# A nanobody against a Bacteroidales LytTR family regulator

The target was a LytTR family transcriptional regulator from Bacteroidales, possibly just one domain of it: MSEILRPEFPLGSVTYRHVRDGIFIRQDDYYRKCLYTDLLWVEASGSYSDIHLRDRSRIVVALRIGVMGRYLPASHFVRIHRSYVVSLFDIDTFVGNMLRIGDKWFPIGRLYRPGVLALLNILNYVCRSPEDGG

The starting binder was a nanobody, numbered here sequentially along its chain: QVQLQESGGGLVQAGGSLRLSCAGSGRISDFPLVAWFRQAPGKEREFVSSIILEDGDPVYRDSVKGRFTIARDNAANAVYLQMNSLKPEDTAVYYCAAVGRTDGRLYWGQGTQVTVSS

The site centred on the target's strand residues V95, M98 and K104 to P107, with the loop residues G96 and N97. The binder's CDR2 reached from target N97 towards H81, R82 and the helical R110 and R113. CDR3 ran alongside target W105, while CDR1 and framework phenylalanines lay over the patch around M98. Every structure and effect on binding here is a computed estimate, not a measurement.

Substitutions are always in the binder, and each mutant was built on and compared with the baseline, the best design up to that point.

## CDR3 and the contacts around N97

The first mutant was G100A, at a CDR3 glycine with no steady target contact. With it in place, the binder was predicted to outperform the starting design, and it became the baseline. The alanine made no steady contact either, and binder L33 lost touch with target N97. Contacts do not explain the gain, though alanine may have stiffened the loop.

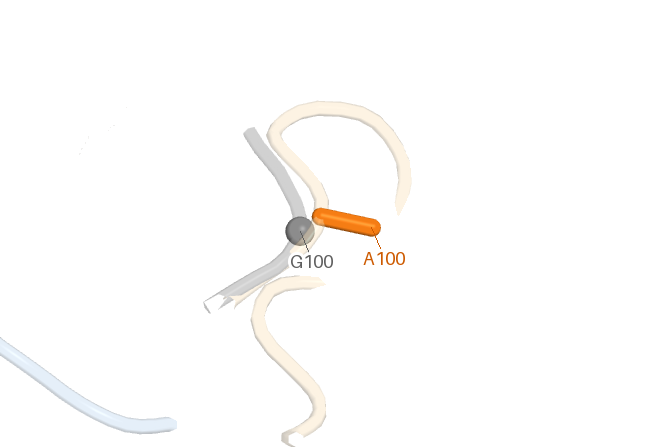
G100A, with no target residue near enough to draw; close-ups show the old side chain in gray, the new in orange and target residues in blue. The close-ups each come from a single predicted structure, whose polar contacts are dashed; the description keeps to bonds found in a majority of the models.

Next came A35G+S50D+D57E. Binder A35 grazed target M98, S50 hydrogen-bonded to N97, and D57 made a backbone hydrogen bond to N97, lay against R110 and paired with R113. Following these substitutions, predicted binding was greatly reduced. D50 engaged target N97 and G96, but E57 lost the R113 salt bridge and G35 touched nothing steadily. Holding a carboxylate against the target's loop may have cost more in desolvation than its hydrogen bonds repaid.

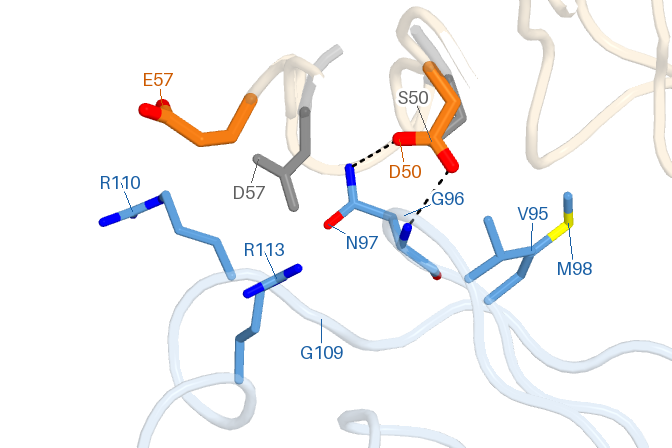
S50D and D57E, with target G96, N97, R110 and R113.

G104N added a side chain where the binder's backbone hydrogen-bonded to that of target W105. The computed verdict was essentially unchanged binding, so the baseline stayed. The asparagine kept that bond, added others to target Y84 and the W105 backbone, and touched K104 and F106. Losses elsewhere, including the salt bridge from binder D57 to target R113, may have offset this.

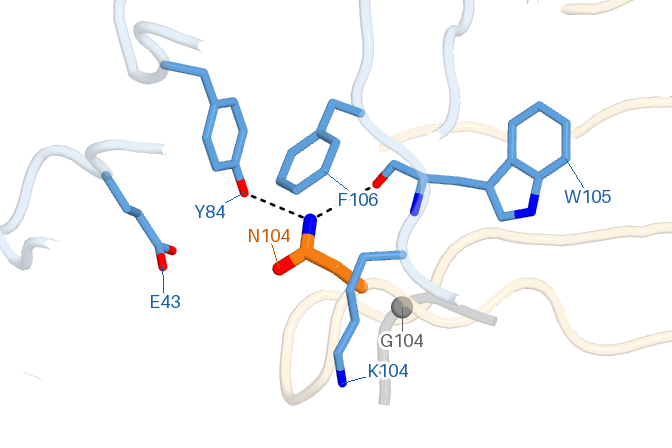
G104N, with target Y84, K104, W105 and F106.

In I52L+D57E+V99A, the original I52 rested on target N97 and P107, D57 spanned N97, R110 and R113, and V99 leaned on W105. For this binder, the combination was predicted to hinder binding. L52 kept the isoleucine's partners, but E57 again lacked the R113 salt bridge and A99 only brushed W105. Either loss could have been responsible.

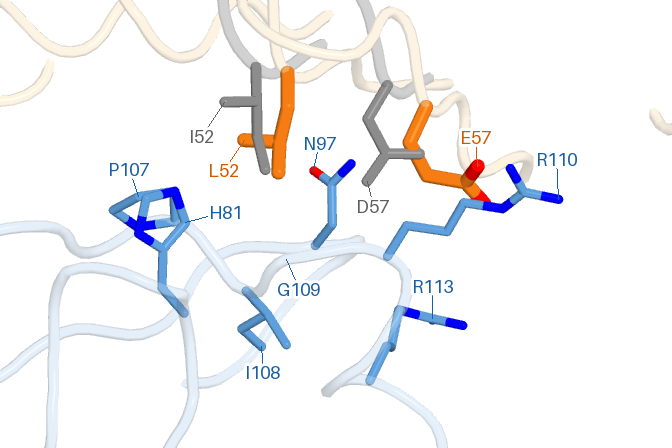
I52L and D57E, with target N97, P107, R110 and R113.

## The surface around Y84 and W105

P32Y+V99I+G104N altered a CDR1 proline with no steady contact, along with the valine and glycine beside target W105. This mutant was modelled as a better binder than the baseline and replaced it. The pose shifted: Y32 hydrogen-bonded to target Y84 and lay against it and P107, I99 reached M98 and F106 as well as W105, and N104 also bonded to Y84. Since G104N alone had been neutral, the added hydrophobic coverage probably mattered, perhaps together with the asparagine. The gain came despite loss of the salt bridge between binder D57 and target R113.

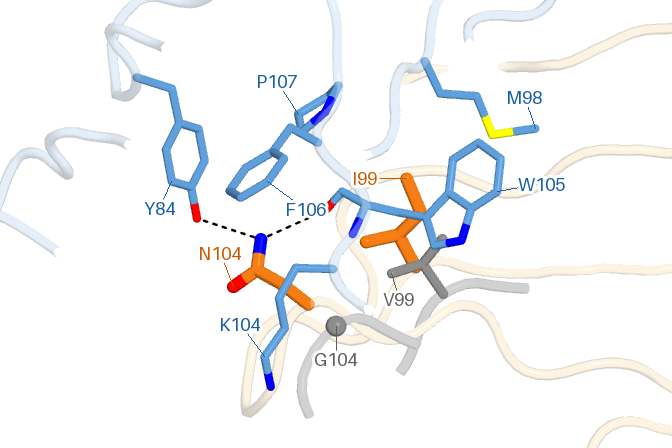
V99I and G104N, with target Y84, M98, W105 and F106.

R105K changed a binder arginine that formed a salt bridge with target D103 but also sat near the like-charged K104. The model showed no net effect, and arginine was retained. The lysine barely reached either residue, so attraction and repulsion may have faded together.

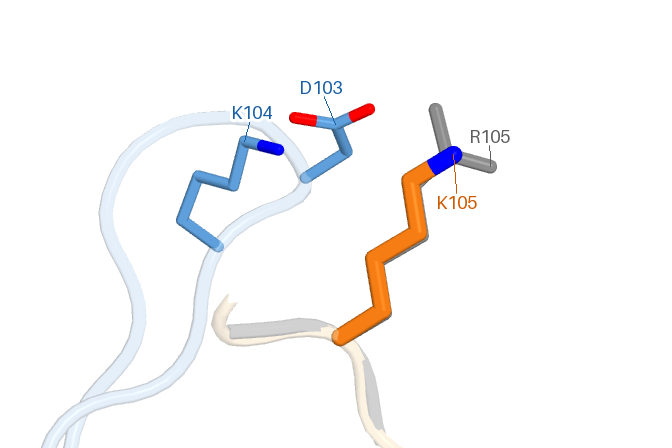
R105K, with target D103 and K104.

N104L removed the amide that hydrogen-bonded to target Y84 and the W105 backbone. With leucine in place, the binder was predicted to match the baseline, which kept its asparagine. L104 preserved the backbone bond to W105 and nestled against target Y84, K104 and F106. Nonpolar contact apparently served about as well as side-chain hydrogen bonds.

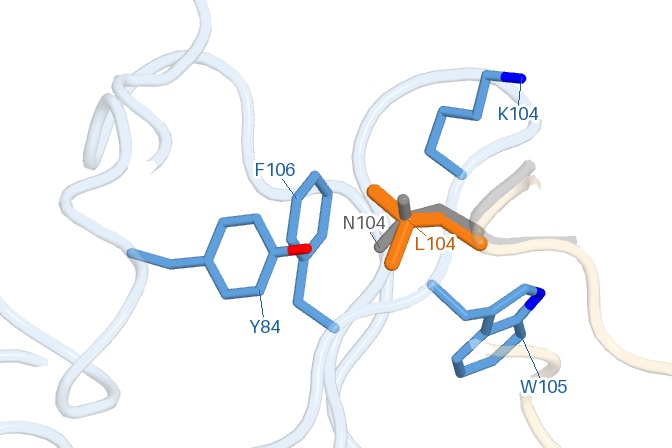
N104L, with target Y84, K104, W105 and F106.

Y32F+L33V+N104T changed both binder residues that hydrogen-bonded to target Y84, plus a leucine touching N97, M98 and P107. Computed binding was reduced. F32 still lay against Y84 and P107 without the hydrogen bond, V33 touched only P107, and T104 no longer engaged Y84. Weakening the hold on that tyrosine from both sides is a plausible cause, though the substitutions were not separated.

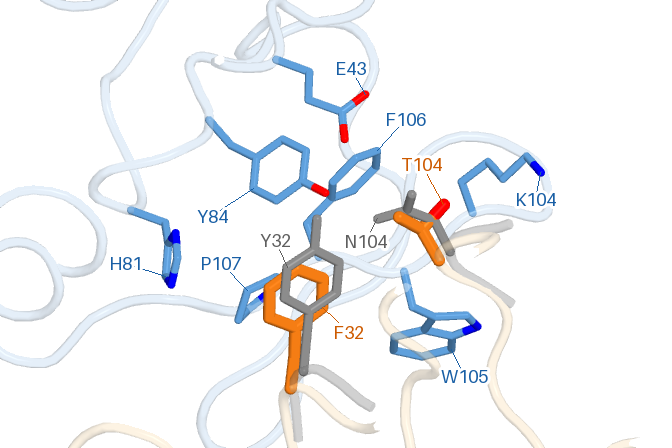
Y32F and N104T, with target Y84, K104, W105 and P107.

## CDR2 and the CDR3 edge near K104

S50G+E54P+D103S replaced polar residues in both loops. Binder S50 hydrogen-bonded to target N97, E54 bonded to H81 and paired with R82, and D103 made a backbone hydrogen bond to target K104. The predicted verdict was sharply reduced binding. The model could not place this mutant reliably, leaving no contacts to interpret. Glycine and proline cannot make the side-chain bonds they displaced, and both could have distorted CDR2.

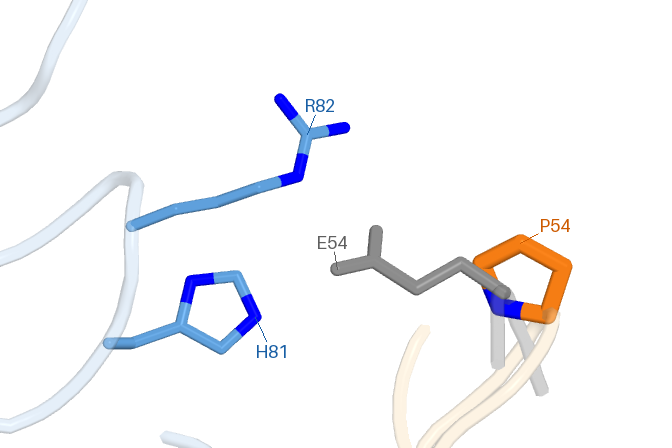
E54P laid onto the earlier design's pose, with target H81 and R82.

L33V+I52L+R105L involved the leucine over target N97, M98 and P107, the isoleucine on N97 and P107, and the arginine between D103 and K104. Together they were predicted to help binding and became the baseline. V33 touched just P107, L52 moved to G109, and L105 rested on target D103 without a like charge near K104. Binder S50 gained a bond to the N97 backbone, while E54 settled against H81 and D55 against R110. CDR2 may have seated better, but no substitution earns individual credit. L33V and I52L had each appeared in a losing mutant, a reminder not to blame every member of a group.

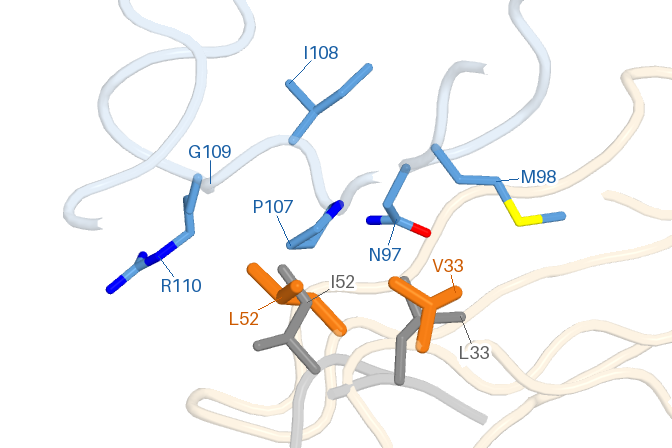
L33V and I52L, with target N97, M98, P107 and G109.

In L52Q+D103V+L105E, the outgoing leucines touched target G109 and D103, and the binder's aspartate bonded through its backbone to target K104. This mutant was modelled as a worse binder than the baseline. V103 kept the backbone bond, Q52 shifted to N97, and E105 formed a salt bridge with K104. However, binder D55 lost its salt bridge to R110, and E54 lay less snugly on H81. The new ion pair, beside the acidic target D103, may have been worth little.

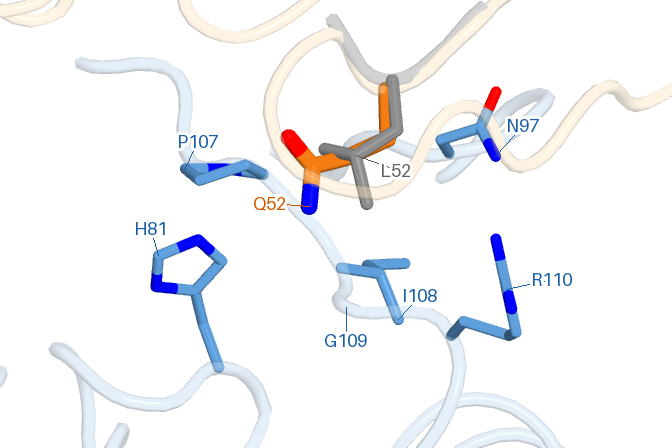
L52Q, with target N97, P107, G109 and R110.

S50G+D55W+D103L removed the serine bonded to target N97 and the aspartate paired with R110, and changed the residue whose backbone met K104. What followed in the prediction was severe impairment, with no trustworthy pose. This was the second such result involving S50G, which casts suspicion on it, although swapping the acid beside R110 for a bulky tryptophan could also have been costly.

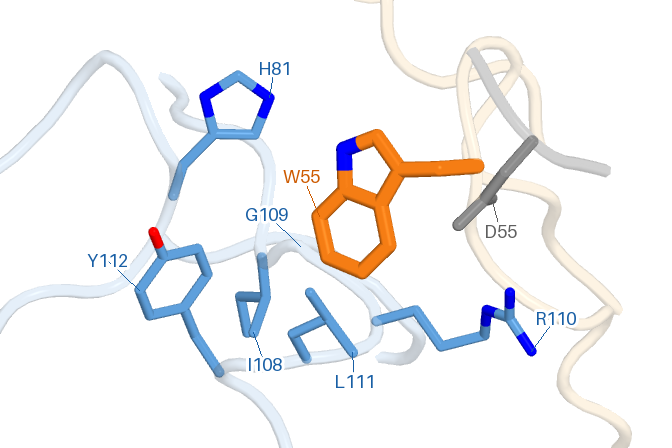
D55W laid onto the earlier design's pose, with target H81, G109 and R110.

## The contacts with R110 and M98

D57P+R101D+L106K changed the aspartate touching target N97 and R110, an arginine close to the like-charged R82, and a leucine lying on M98 and W105. With these in place, the binder was predicted to fall far short of the baseline, and its placement was uncertain. Proline may have disrupted the backbone bond to N97, and lysine brought charge to a hydrophobic patch. Any benefit from relieving repulsion at R82 was hidden.

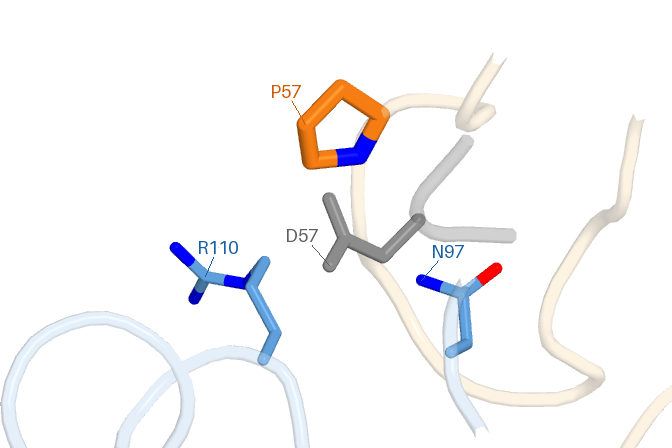
D57P, with target N97 and R110.

L52F+D57S+L106P revisited binder D57 and L106, together with the leucine on target G109. Predicted binding dropped steeply. F52 spread across H81, P107 and G109, and S57 kept the aspartate's partners. P106 still touched W105, but both it and binder F37 lost M98, while I99 lost F106. Loosening of this hydrophobic cluster, perhaps through proline's backbone constraint, seems a likely contributor.

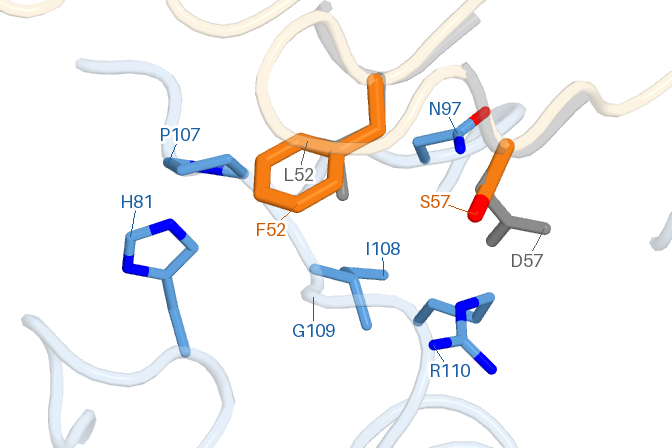
L52F and D57S, with target H81, N97, P107, G109 and R110.

## The CDR2 face between G96 and H81

In I51E+V59T+L105W, the isoleucine had only skimmed target N97, the valine covered G96, N97 and R113, and the leucine touched D103. The computed verdict was roughly unchanged binding, and the baseline stood. E51 made a backbone hydrogen bond to N97, T59 retained only G96, and W105 of the binder stayed on target D103. Binder D55 lost R110 while L52 gained it, so gains and losses may have balanced.

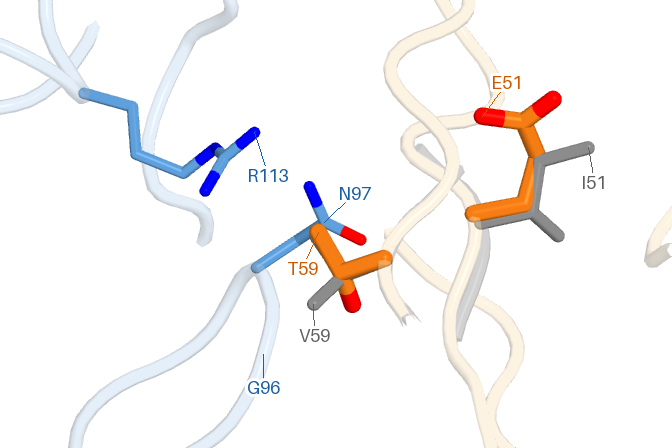
I51E and V59T, with target G96, N97 and R113.

L52H replaced the leucine against target G109. It was predicted to be binding-neutral and was not carried forward. The histidine touched N97 and hydrogen-bonded to H81, while binder E54 lost its bond to H81 and D55 traded its R110 salt bridge for a bond to that residue's backbone. The interactions seem to have been redistributed without net gain.

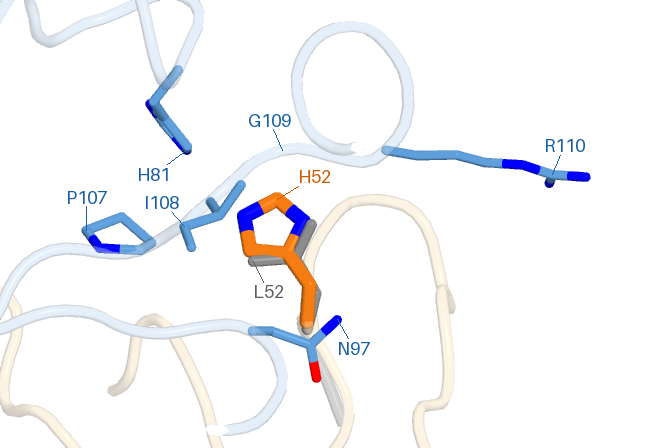
L52H, with target H81, N97, G109 and R110.

## What the target wants

The best design carried P32Y+L33V+I52L+V99I+G100A+G104N+R105L and was predicted, with a confidently modelled interface, to bind far better than the start: QVQLQESGGGLVQAGGSLRLSCAGSGRISDFYVVAWFRQAPGKEREFVSSILLEDGDPVYRDSVKGRFTIARDNAANAVYLQMNSLKPEDTAVYYCAAIARTDNLLYWGQGTQVTVSS

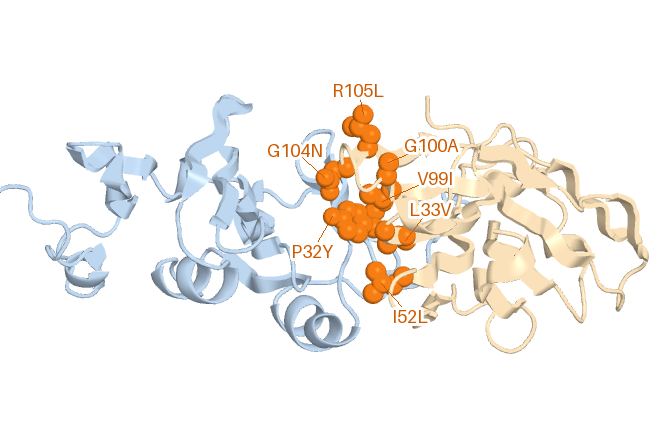
The final complex, with the target pale blue, the binder pale orange and side chains that differ from the start as orange spheres.

The predictions favored hydrophobic coverage of target M98, W105, F106 and P107, supplied by binder Y32, V33, F37, I99 and L106, with F47 over V95 and G96. Tyrosine at 32 also offered a hydrogen bond to target Y84. Binder position 104 kept its backbone bond to target W105 with every side chain tried, and asparagine and leucine served equally. Alanine was preferred to glycine at 100, despite making no steady contact.

In CDR2, the favored designs kept a small hydroxyl at 50 and the backbone of D57 against target N97, with acids at 54 and 55 facing R82 and R110. Position 52 accepted leucine or histidine. Back in CDR3, binder position 105 did not appear to need a charge.

The predictions argued against replacing S50 or D57, putting proline at 54, 57 or 106, placing lysine at 106, or shrinking position 99. These warnings all came from combined substitutions, so the blame on any one remains an inference.